# Shaping a minibinder against an aminoglycoside phosphotransferase domain

Our target is an aminoglycoside phosphotransferase domain-containing protein from Mycobacteriales. The site spans strands, loops and helices, mixing hydrophobic patches with many arginines.

Target sequence: MAAAGALGYVDLMKPDSVADQPLAPLLEWATGRLAALGLTVTGAEEMRRRDWTLLARIHTGDGPFWAKASARAFAHEGPLLLDLARLRPGSVLEPVAVHRDNGWMLNRDGGETMRSGPLDRQVAGDSPRPPEWDSVLRAYAGLQYALGTQADVLRASGTPYLPPSRLVEVYRRFAEHDPGLVPAIAAAADELEQSGRLAPEHNDLYPGHVFRTTGAIFDWGDSLITHPFLSIRTHTDPRRQAYFDAWREFAPITDREIELSARLAPLTTLHSWLSIDTAPGSAGERFAPFVADMLARLRRAFS

We start from a minibinder of 77 residues, with three helices and a tail.

Starting binder: MRKMTREELKYELDQFKNAVQDFQFDHNSPEAVKLYEQVRDALSEGLSADELQEALDKAIERVEEMMDENGYDMDYW

This is the structural model for those sequences.
Amino acid sequence: MAAAGALGYVDLMKPDSVADQPLAPLLEWATGRLAALGLTVTGAEEMRRRDWTLLARIHTGDGPFWAKASARAFAHEGPLLLDLARLRPGSVLEPVAVHRDNGWMLNRDGGETMRSGPLDRQVAGDSPRPPEWDSVLRAYAGLQYALGTQADVLRASGTPYLPPSRLVEVYRRFAEHDPGLVPAIAAAADELEQSGRLAPEHNDLYPGHVFRTTGAIFDWGDSLITHPFLSIRTHTDPRRQAYFDAWREFAPITDREIELSARLAPLTTLHSWLSIDTAPGSAGERFAPFVADMLARLRRAFS
Amino acid sequence: MRKMTREELKYELDQFKNAVQDFQFDHNSPEAVKLYEQVRDALSEGLSADELQEALDKAIERVEEMMDENGYDMDYW
């Protein structure tokens, strides 16, 4: 089976999906775990159904809880949250329960996020970030630095390992990649890896993924063990200087390291999208314009 | 909205893109994608910051209407 084409697309390119997973087993599990804590479920509803996520809200006398089933590519989220809650208390909300084999987790409600409206849009005349955002970025930098020595622990719990030197393999997975850019991408990635920095990289950190009351960071499903700066969110954040200043309190961060990571950052986004089914009529087909945008960003950065 | 610099508008466009990505995935809205693409292309074509901000504000308003029409909520676990 070496033939190229639609039928030559091997099964390892078709990600595991939860889109057709029945809700009832997840709710039965969550209800049992809540009952063991003395909490009675009074209702539940399905809130989201994607190829990679099935999400239900569960009502109790103590407020809502959230039950989440993640596809295999993202099933590390629950175990990762348990590790983060243990290793950096207060950085996340500790899951109430995790079903490791099924990729399920049960969480208490975190309340309002730091997002400014549906589109995270700034109100007229003000900064595009809430005033507490610098503190979140500084705490996140500290978390990444502290847990860099725990990379083996986080990998053992299932967090994917994608060091900079493997980013060129991600690039090659996209049919519309430019083979002429491969040497430059590989060289930049190899140079970045010489820093030796590894950390848990959230890979989607913005105010909509931080609970306002606690400052706890959530939605770690895209997370990687990689260089700490390999996220587009980091390099496009208008407060990013606070993040890099915090890192410089811990380590001798150079402008070159920041530049290389900014150029390579689209590749960790594209890695998350490799887990999306690209078959005609699937959700992945809907992402084609956004894949093209990421590839165009790489062409600008390496041309 | 106050007048924004070009750098601020690039940030706002990224936020708009991320929201359209989520909405497109959940609701398959080619119109929302087209609205994003039009503003993205306007930025590449060198429109003034004032012209770009007007285009972005109109596109955002329309997408927000579409989200409301669909009962779309983005604040989940």
């Amino acid at each position: 089976m070496a033939a190229a084409g639609a039928l030559g697309y091997v099964d390892l390119m078709k990600p595991d999906s939860v889109a057709d997973q029945p809700l009832a087993p997840l709710l039965e599990w969550a209800t049992g775990r809540l009952a063991a804590l003395g909490l009675t479920v009074t209702g539940a509803e399905e809130m989201r159904r994607r190829d990679w996520t099935l999400l239900a809200r569960i009502h109790t006398g103590d407020g809502p809880f959230w039950a989440k089933a993640s596809a295999r590519a993202f099933a590390h989220e629950g175990p990762l949250l348990l590790d983060l809650a243990r290793l950096r208390p207060g950085s996340v909300l500790e899951p109430v329960a995790v079903h490791r084999d099924n990729g399920w987790m049960l969480n208490r409600d975190g309340g309002e996020t730091m997002r400014s409206g549906p589109l995270d849009r700034q109100v007229a005349g003000d900064s595009p970030r809430p005033p507490e955002w610098d503190s979140v970025l500084r705490a996140y930098a500290g978390l990444q630095y502290a847990l860099g020595t725990q990379a083996d622990v986080l990998r053992a719990s299932g967090t994917p390992y994608l060091p900079p030197s493997r980013l060129v393999e991600v690039y090659r997975r996209f049919a519309e990649h430019d083979p002429g850019l491969v040497p430059a991408i590989a060289a930049a990635a190899d140079e970045l890896e010489q820093s030796g920095r590894l950390a848990p990289e959230h890979n989607d950190l913005y105010p909509g993924h931080v609970f306002r009351t606690t400052g706890a960071i959530f939605d770690w499903g895209d997370s990687l063990i990689t260089h700490p700066f390999l996220s587009i969110r980091t390099h496009t954040d208008p407060r990013r200087q606070a993040y890099f200043d915090a890192w410089r309190e811990f380590a001798p961060i150079t402008d070159r390291e920041i530049e290389l990571s900014a150029r390579l950052a689209p590749l960790t986004t594209l890695h998350s999208w490799l887990s999306i089914d690209t078959a005609p009529g699937s959700a992945g087909e809907r992402f084609a314009p956004f894949v093209a945008d990421m590839l165009a960003r790489l062409r600008r950065a390496f041309s | 909205m106050r007048k924004m610099t070009r750098e601020e508008l690039k940030y706002e466009l990224d936020q708009f893109k991320n929201a359209v990505q989520d909405f497109q995935f959940d609701h398959n809205s080619p119109e929302a994608v087209k609205l994003y693409e039009q503003v993205r292309d306007a930025l590449s074509e060198g429109l003034s910051a004032d012209e770009l901000q007007e285009a972005l504000d109109k596109a955002i308003e329309r997408v927000e209407e579409m989200m409301d029409e669909n009962g779309y909520d983005m604040d989940y676990w």

Every structure and binding outcome here is a computer prediction, not a measurement. Mutations are always in the binder, and each design is compared with the baseline, the best design so far.

## The tail and the second helix

We begin with p.Trp77Tyr, which registers as a possible no-op for predicted affinity. The binder's terminal tryptophan lies against the target's Trp66, Leu93, Met105, Asn107, Phe211 and Phe218. Tyrosine keeps the aromatic partners, loses the others, and trades a hydrogen bond to the target's Arg108 backbone for one to Gly110. A smaller ring apparently serves too, but the baseline stays.

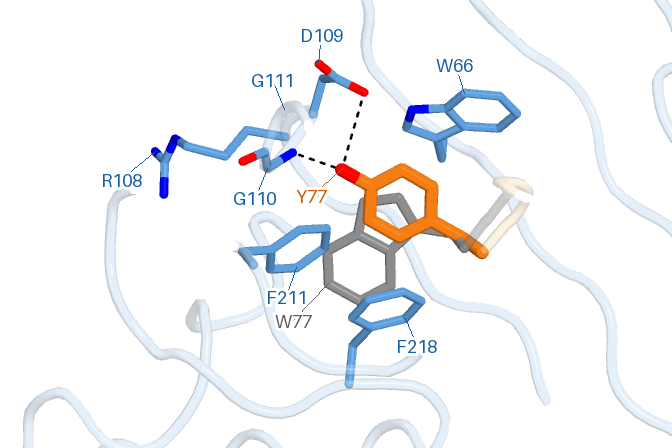
The p.Trp77Tyr mutation near target Trp66, Phe211 and Phe218, with the old side chain gray, the new one orange and target residues blue. These views use one predicted model apiece and draw its polar contacts as dashes; the text goes by what most predictions agree on, which may be fewer bonds.

In helix 2, p.Val33Tyr seems to diminish predicted affinity. Both side chains rest on the target's Pro289 and Phe290, so the extra bulk finds no new partner. Meanwhile, binder Tyr36 and Arg40 lose their bonds to target Asp293. The ring may nudge the helix aside, and we keep valine.

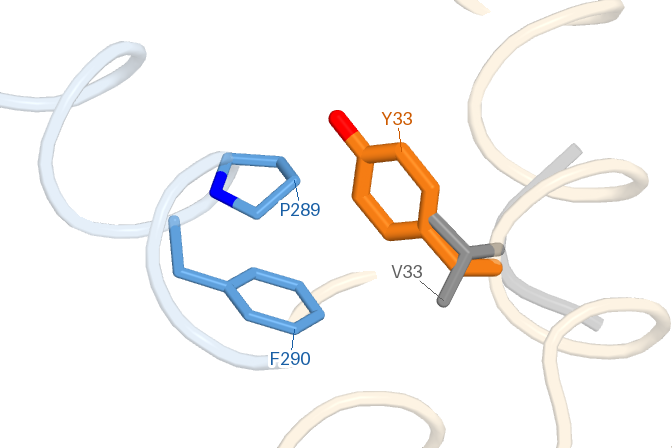
The p.Val33Tyr mutation beside target Pro289 and Phe290.

## Along the first helix

When p.Met1Tyr + p.Tyr11His + p.Ala19Leu + p.Phe25His enters the baseline, modelled binding is greatly weakened. Position 1 only grazes the target either way. His11 lacks tyrosine's hydrogen bond to target Arg129, and Leu19 finds no steady partner. His25 keeps the target's Phe287 but lets go of Arg50 and Trp52. Smaller, more polar rings may fill these surfaces poorly, though we cannot single out one mutation.

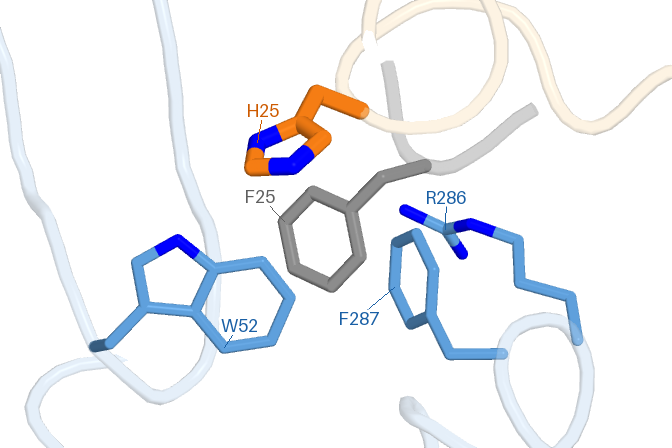
The p.Phe25His mutation near target Trp52, Arg286 and Phe287, with the old binder laid onto the new pose.

Taken alone, p.Ala19Leu makes the binder bind better in the prediction. Alanine touches only the target's Leu119, whereas leucine also reaches Pro118, plausibly covering more of this hydrophobic loop. Binder Lys17 gains a salt bridge to target Asp293 as Tyr36 and Arg40 lose their bonds to it, so those bonds appear dispensable. This is our new baseline, and it shows how a group of mutations can hide a useful one.

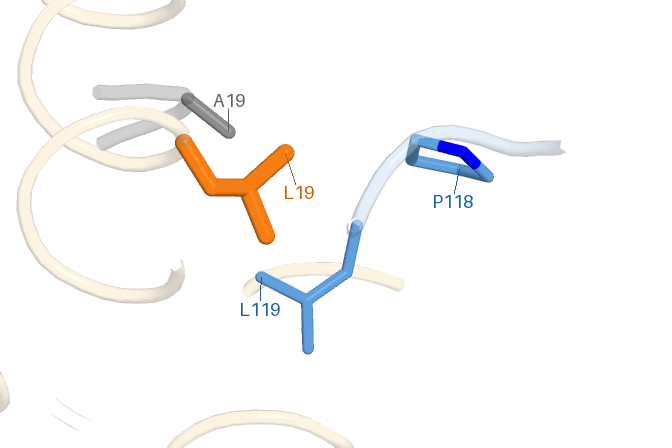
The p.Ala19Leu mutation beside target Pro118 and Leu119.

If the binder now acquires p.Lys17Leu, we expect a less stable complex. Lysine lies along the target's Phe290 and pairs with Asp293, despite the like charge of nearby Arg297. Leucine hardly reaches the surface. Lost reach and charge could both matter, and lysine stays.

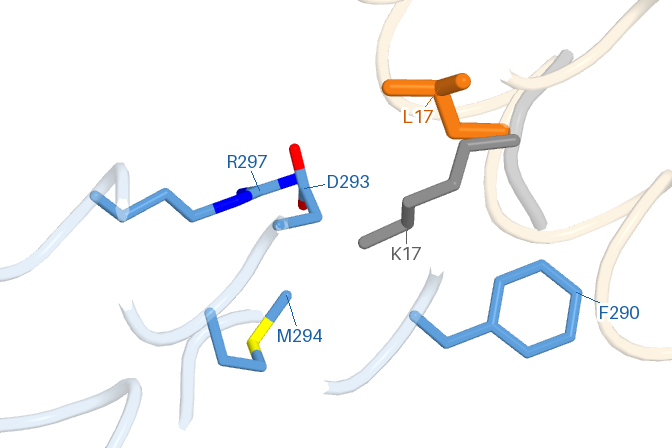
The p.Lys17Leu mutation facing target Phe290, Asp293, Met294 and Arg297.

For p.Gln24His, the prediction flags a possible affinity loss. Glutamine sits against the target's Phe287 and Phe290 and makes a backbone hydrogen bond with Arg286. Histidine merely rests on Arg286, and binder Phe25 slips off target Arg50. The ring seems to fit less well in this setting, so we leave it behind.

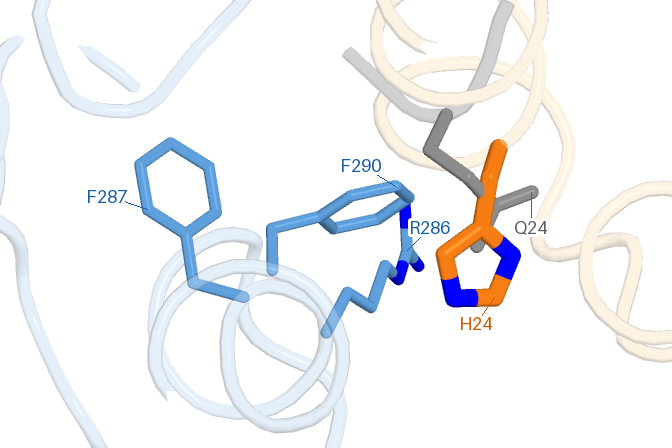
The p.Gln24His mutation near target Arg286, Phe287 and Phe290.

Next door, p.Phe25Tyr seems to leave predicted affinity intact. The ring stays among the target's Arg50, Trp52 and Phe287, exchanges Trp273 for Ala283, and adds hydrogen bonding to Asp51. A hydroxyl gives up water to make such bonds, which may explain why they bring no clear gain. The baseline is unchanged.

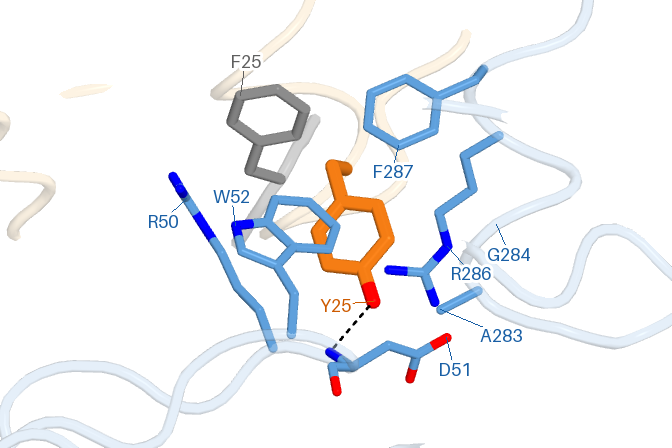
The p.Phe25Tyr mutation among target Arg50, Asp51, Trp52, Ala283 and Phe287.

When we introduce p.Gln15Asp, computed binding improves. Glutamine leans on the target's Leu119, while aspartate forms a hydrogen bond with Ser127 and a salt bridge with Arg129. Binder Tyr11 also settles against target Thr236, Asp237 and Arg240, although Lys17 loses its salt bridge. An acid probably suits this arginine-bearing loop, and we carry Asp15 forward alongside Leu19.

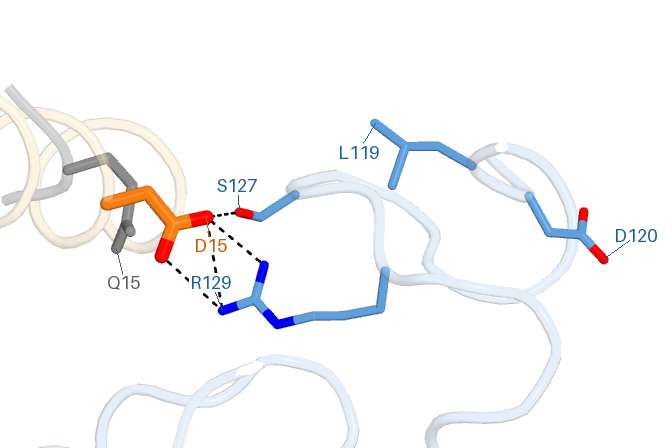
The p.Gln15Asp mutation near target Leu119, Ser127 and Arg129.

## Across the binding face

The combination p.Asp15Pro + p.Phe25Glu + p.Asn28Trp + p.Asp75Gly makes for far worse predicted binding. No reliable placement emerges, so we can only consider what is removed. That includes the salt bridge to target Arg129, the ring against Trp52 and Phe287, asparagine's contact with Arg286, and the tail's hydrogen bonds to Thr113 and Ser116. Proline may also distort helix 1. We cannot tell which matters most.

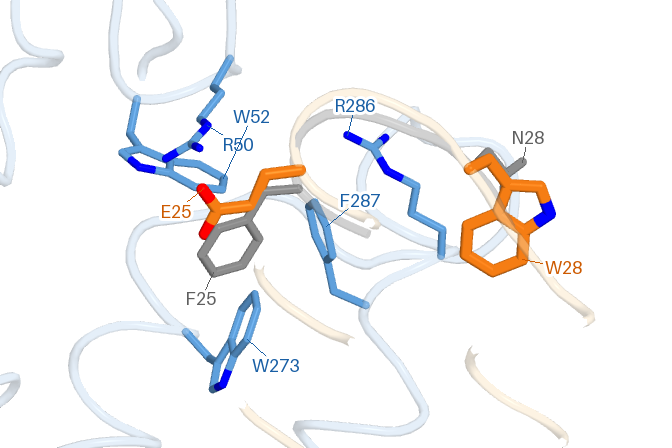
The p.Phe25Glu and p.Asn28Trp mutations near target Arg50, Trp52, Arg286 and Phe287, with the variant laid onto the earlier pose.

With p.Glu8Met + p.Gln24Glu + p.Asp26Glu + p.Asp75Asn, we expect a much less stable complex. Position 8 has no lasting contact before or after. Glu24 gains a salt bridge to target Arg286, Glu26 moves its own from Arg50 to Arg48, and Asn75 loses the bond to Ser116. Binder Phe25 also loses its packing on target Arg50 and its backbone bond to Arg286. New charge pairs may not repay that disturbance, and the baseline stands.

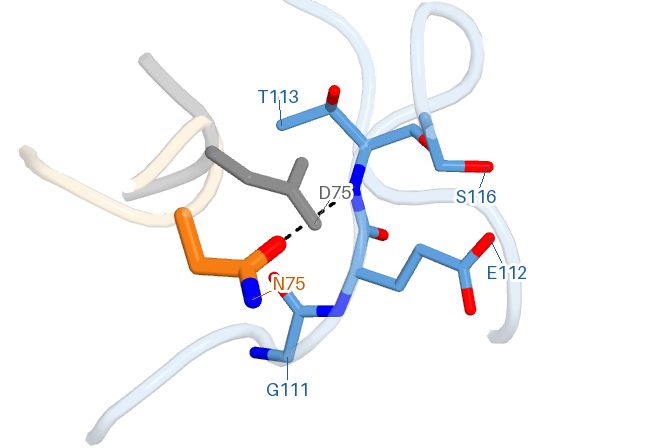
The p.Asp75Asn mutation beside target Glu112, Thr113 and Ser116.

Next, p.Asn18Met + p.Asp22Phe + p.Phe25Val + p.Tyr72His is flagged for a possible large loss of predicted affinity. The model cannot place this binder with confidence. In the baseline, Asn18 touches target Arg233, Asp22 hydrogen-bonds to Tyr206, and Tyr72 only brushes Arg50. Every design that takes the six-membered ring from position 25 has fared badly, but always with other mutations present, so its importance remains an inference.

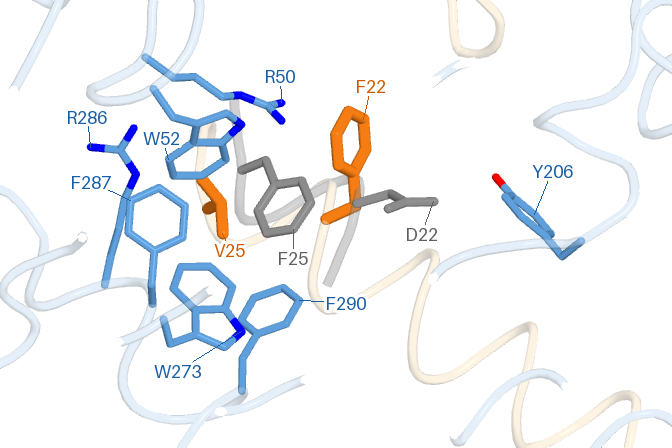
The p.Phe25Val and p.Asp22Phe mutations near target Arg50, Trp52, Tyr206 and Phe287.

## The first helix and its neighbors

We revisit p.Lys17Leu, now with Asp15 present, and it seems to diminish predicted affinity sharply. Here both lysine and leucine only skim the target near Asp293 and Arg297, so a lost salt bridge cannot explain both results. The binder shifts, with Phe25 leaving target Arg50 and Tyr11 leaving Asp237. The local contacts do not tell us why, and again we keep lysine.

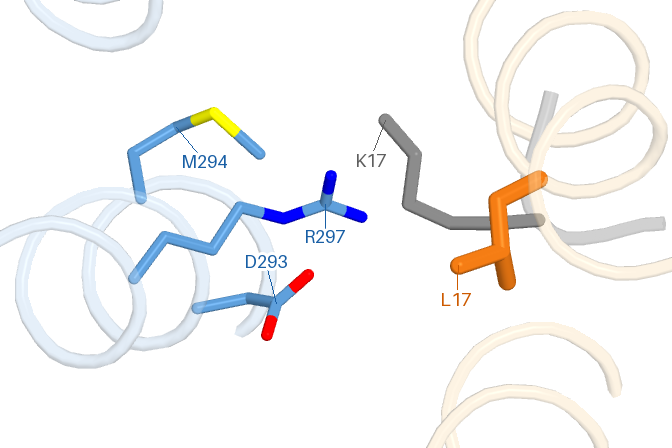
The p.Lys17Leu mutation opposite target Asp293, Met294 and Arg297.

When p.Gln24His + p.Phe25Tyr + p.Tyr36Trp + p.Tyr76Leu is introduced, modelled binding is improved. His24 gives up target Phe290 and rests on Arg286, while Tyr25 adds a hydrogen bond to the Asp51 backbone. Trp36 replaces a hydrogen bond to target Asp293 with packing against that residue and Phe290. Leu76 drops a bond to the target's Met47 backbone but still touches Met47, Arg48, Leu55 and Trp66.

On an earlier baseline, His24 alone was unfavorable and Tyr25 neutral. Perhaps Trp36 covers the surface that position 24 vacates, but no design isolates it. All four mutations enter the baseline together.

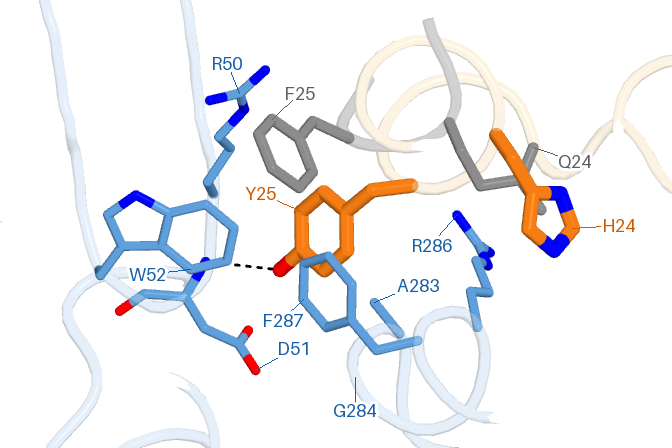
The p.Phe25Tyr and p.Gln24His mutations near target Arg50, Asp51, Trp52, Arg286 and Phe287.

Adding p.Met1Gly + p.Asp14Trp + p.Phe16Trp + p.Met74Asp gives much poorer predicted binding. Gly1 loses methionine's contact with target Arg121. Trp14 spreads over the target's Tyr206 and the Thr236 to Pro238 stretch, but forfeits the salt bridge to Arg297. Trp16 moves from target Leu119 to Ser116 and Gly117, and Asp74 pairs with Arg115 while abandoning Pro118. The pose shifts and binder Tyr11 loses target Arg240. The bulky rings may displace helix 1, though the cause is not isolated, and we retain the baseline.

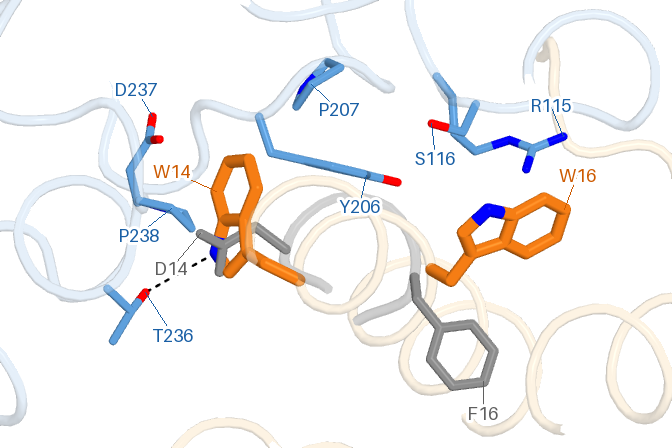
The p.Asp14Trp and p.Phe16Trp mutations near target Ser116, Tyr206, Thr236 and Pro238, with the old binder laid onto the new pose.

## The whole interface

The best design carries p.Gln15Asp + p.Ala19Leu + p.Gln24His + p.Phe25Tyr + p.Tyr36Trp + p.Tyr76Leu. It is predicted to bind far better than the start, with a confidently modelled interface.

Final binder: MRKMTREELKYELDDFKNLVQDFHYDHNSPEAVKLWEQVRDALSEGLSADELQEALDKAIERVEEMMDENGYDMDLW

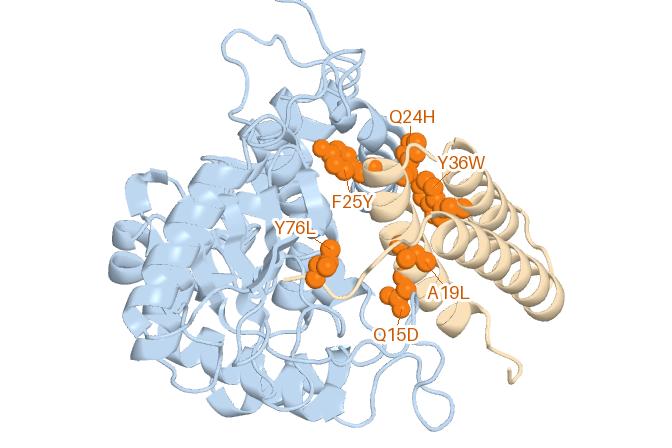
The final complex, with the target pale blue, the binder pale orange and side chains that differ from the start as orange spheres.

So what does this target want? The predictions most directly favor leucine at binder position 19, against target Pro118 and Leu119, and aspartate at 15, facing Arg129. They favor phenylalanine or tyrosine at 25, among the target's Arg50, Trp52 and Phe287, and accept tryptophan or tyrosine at 77, beside Trp66, Phe211 and Phe218. His24, Trp36 and Leu76 are supported only as a set with Tyr25.

The predictions also favor keeping lysine over leucine at 17, and valine over tyrosine at 33. More tentatively, they argue against proline within helix 1, tryptophans at 14 and 16, and any replacement of the ring at 25 with something smaller or charged. Added salt bridges and bulk appear worthwhile only when the rest of the binder stays well seated.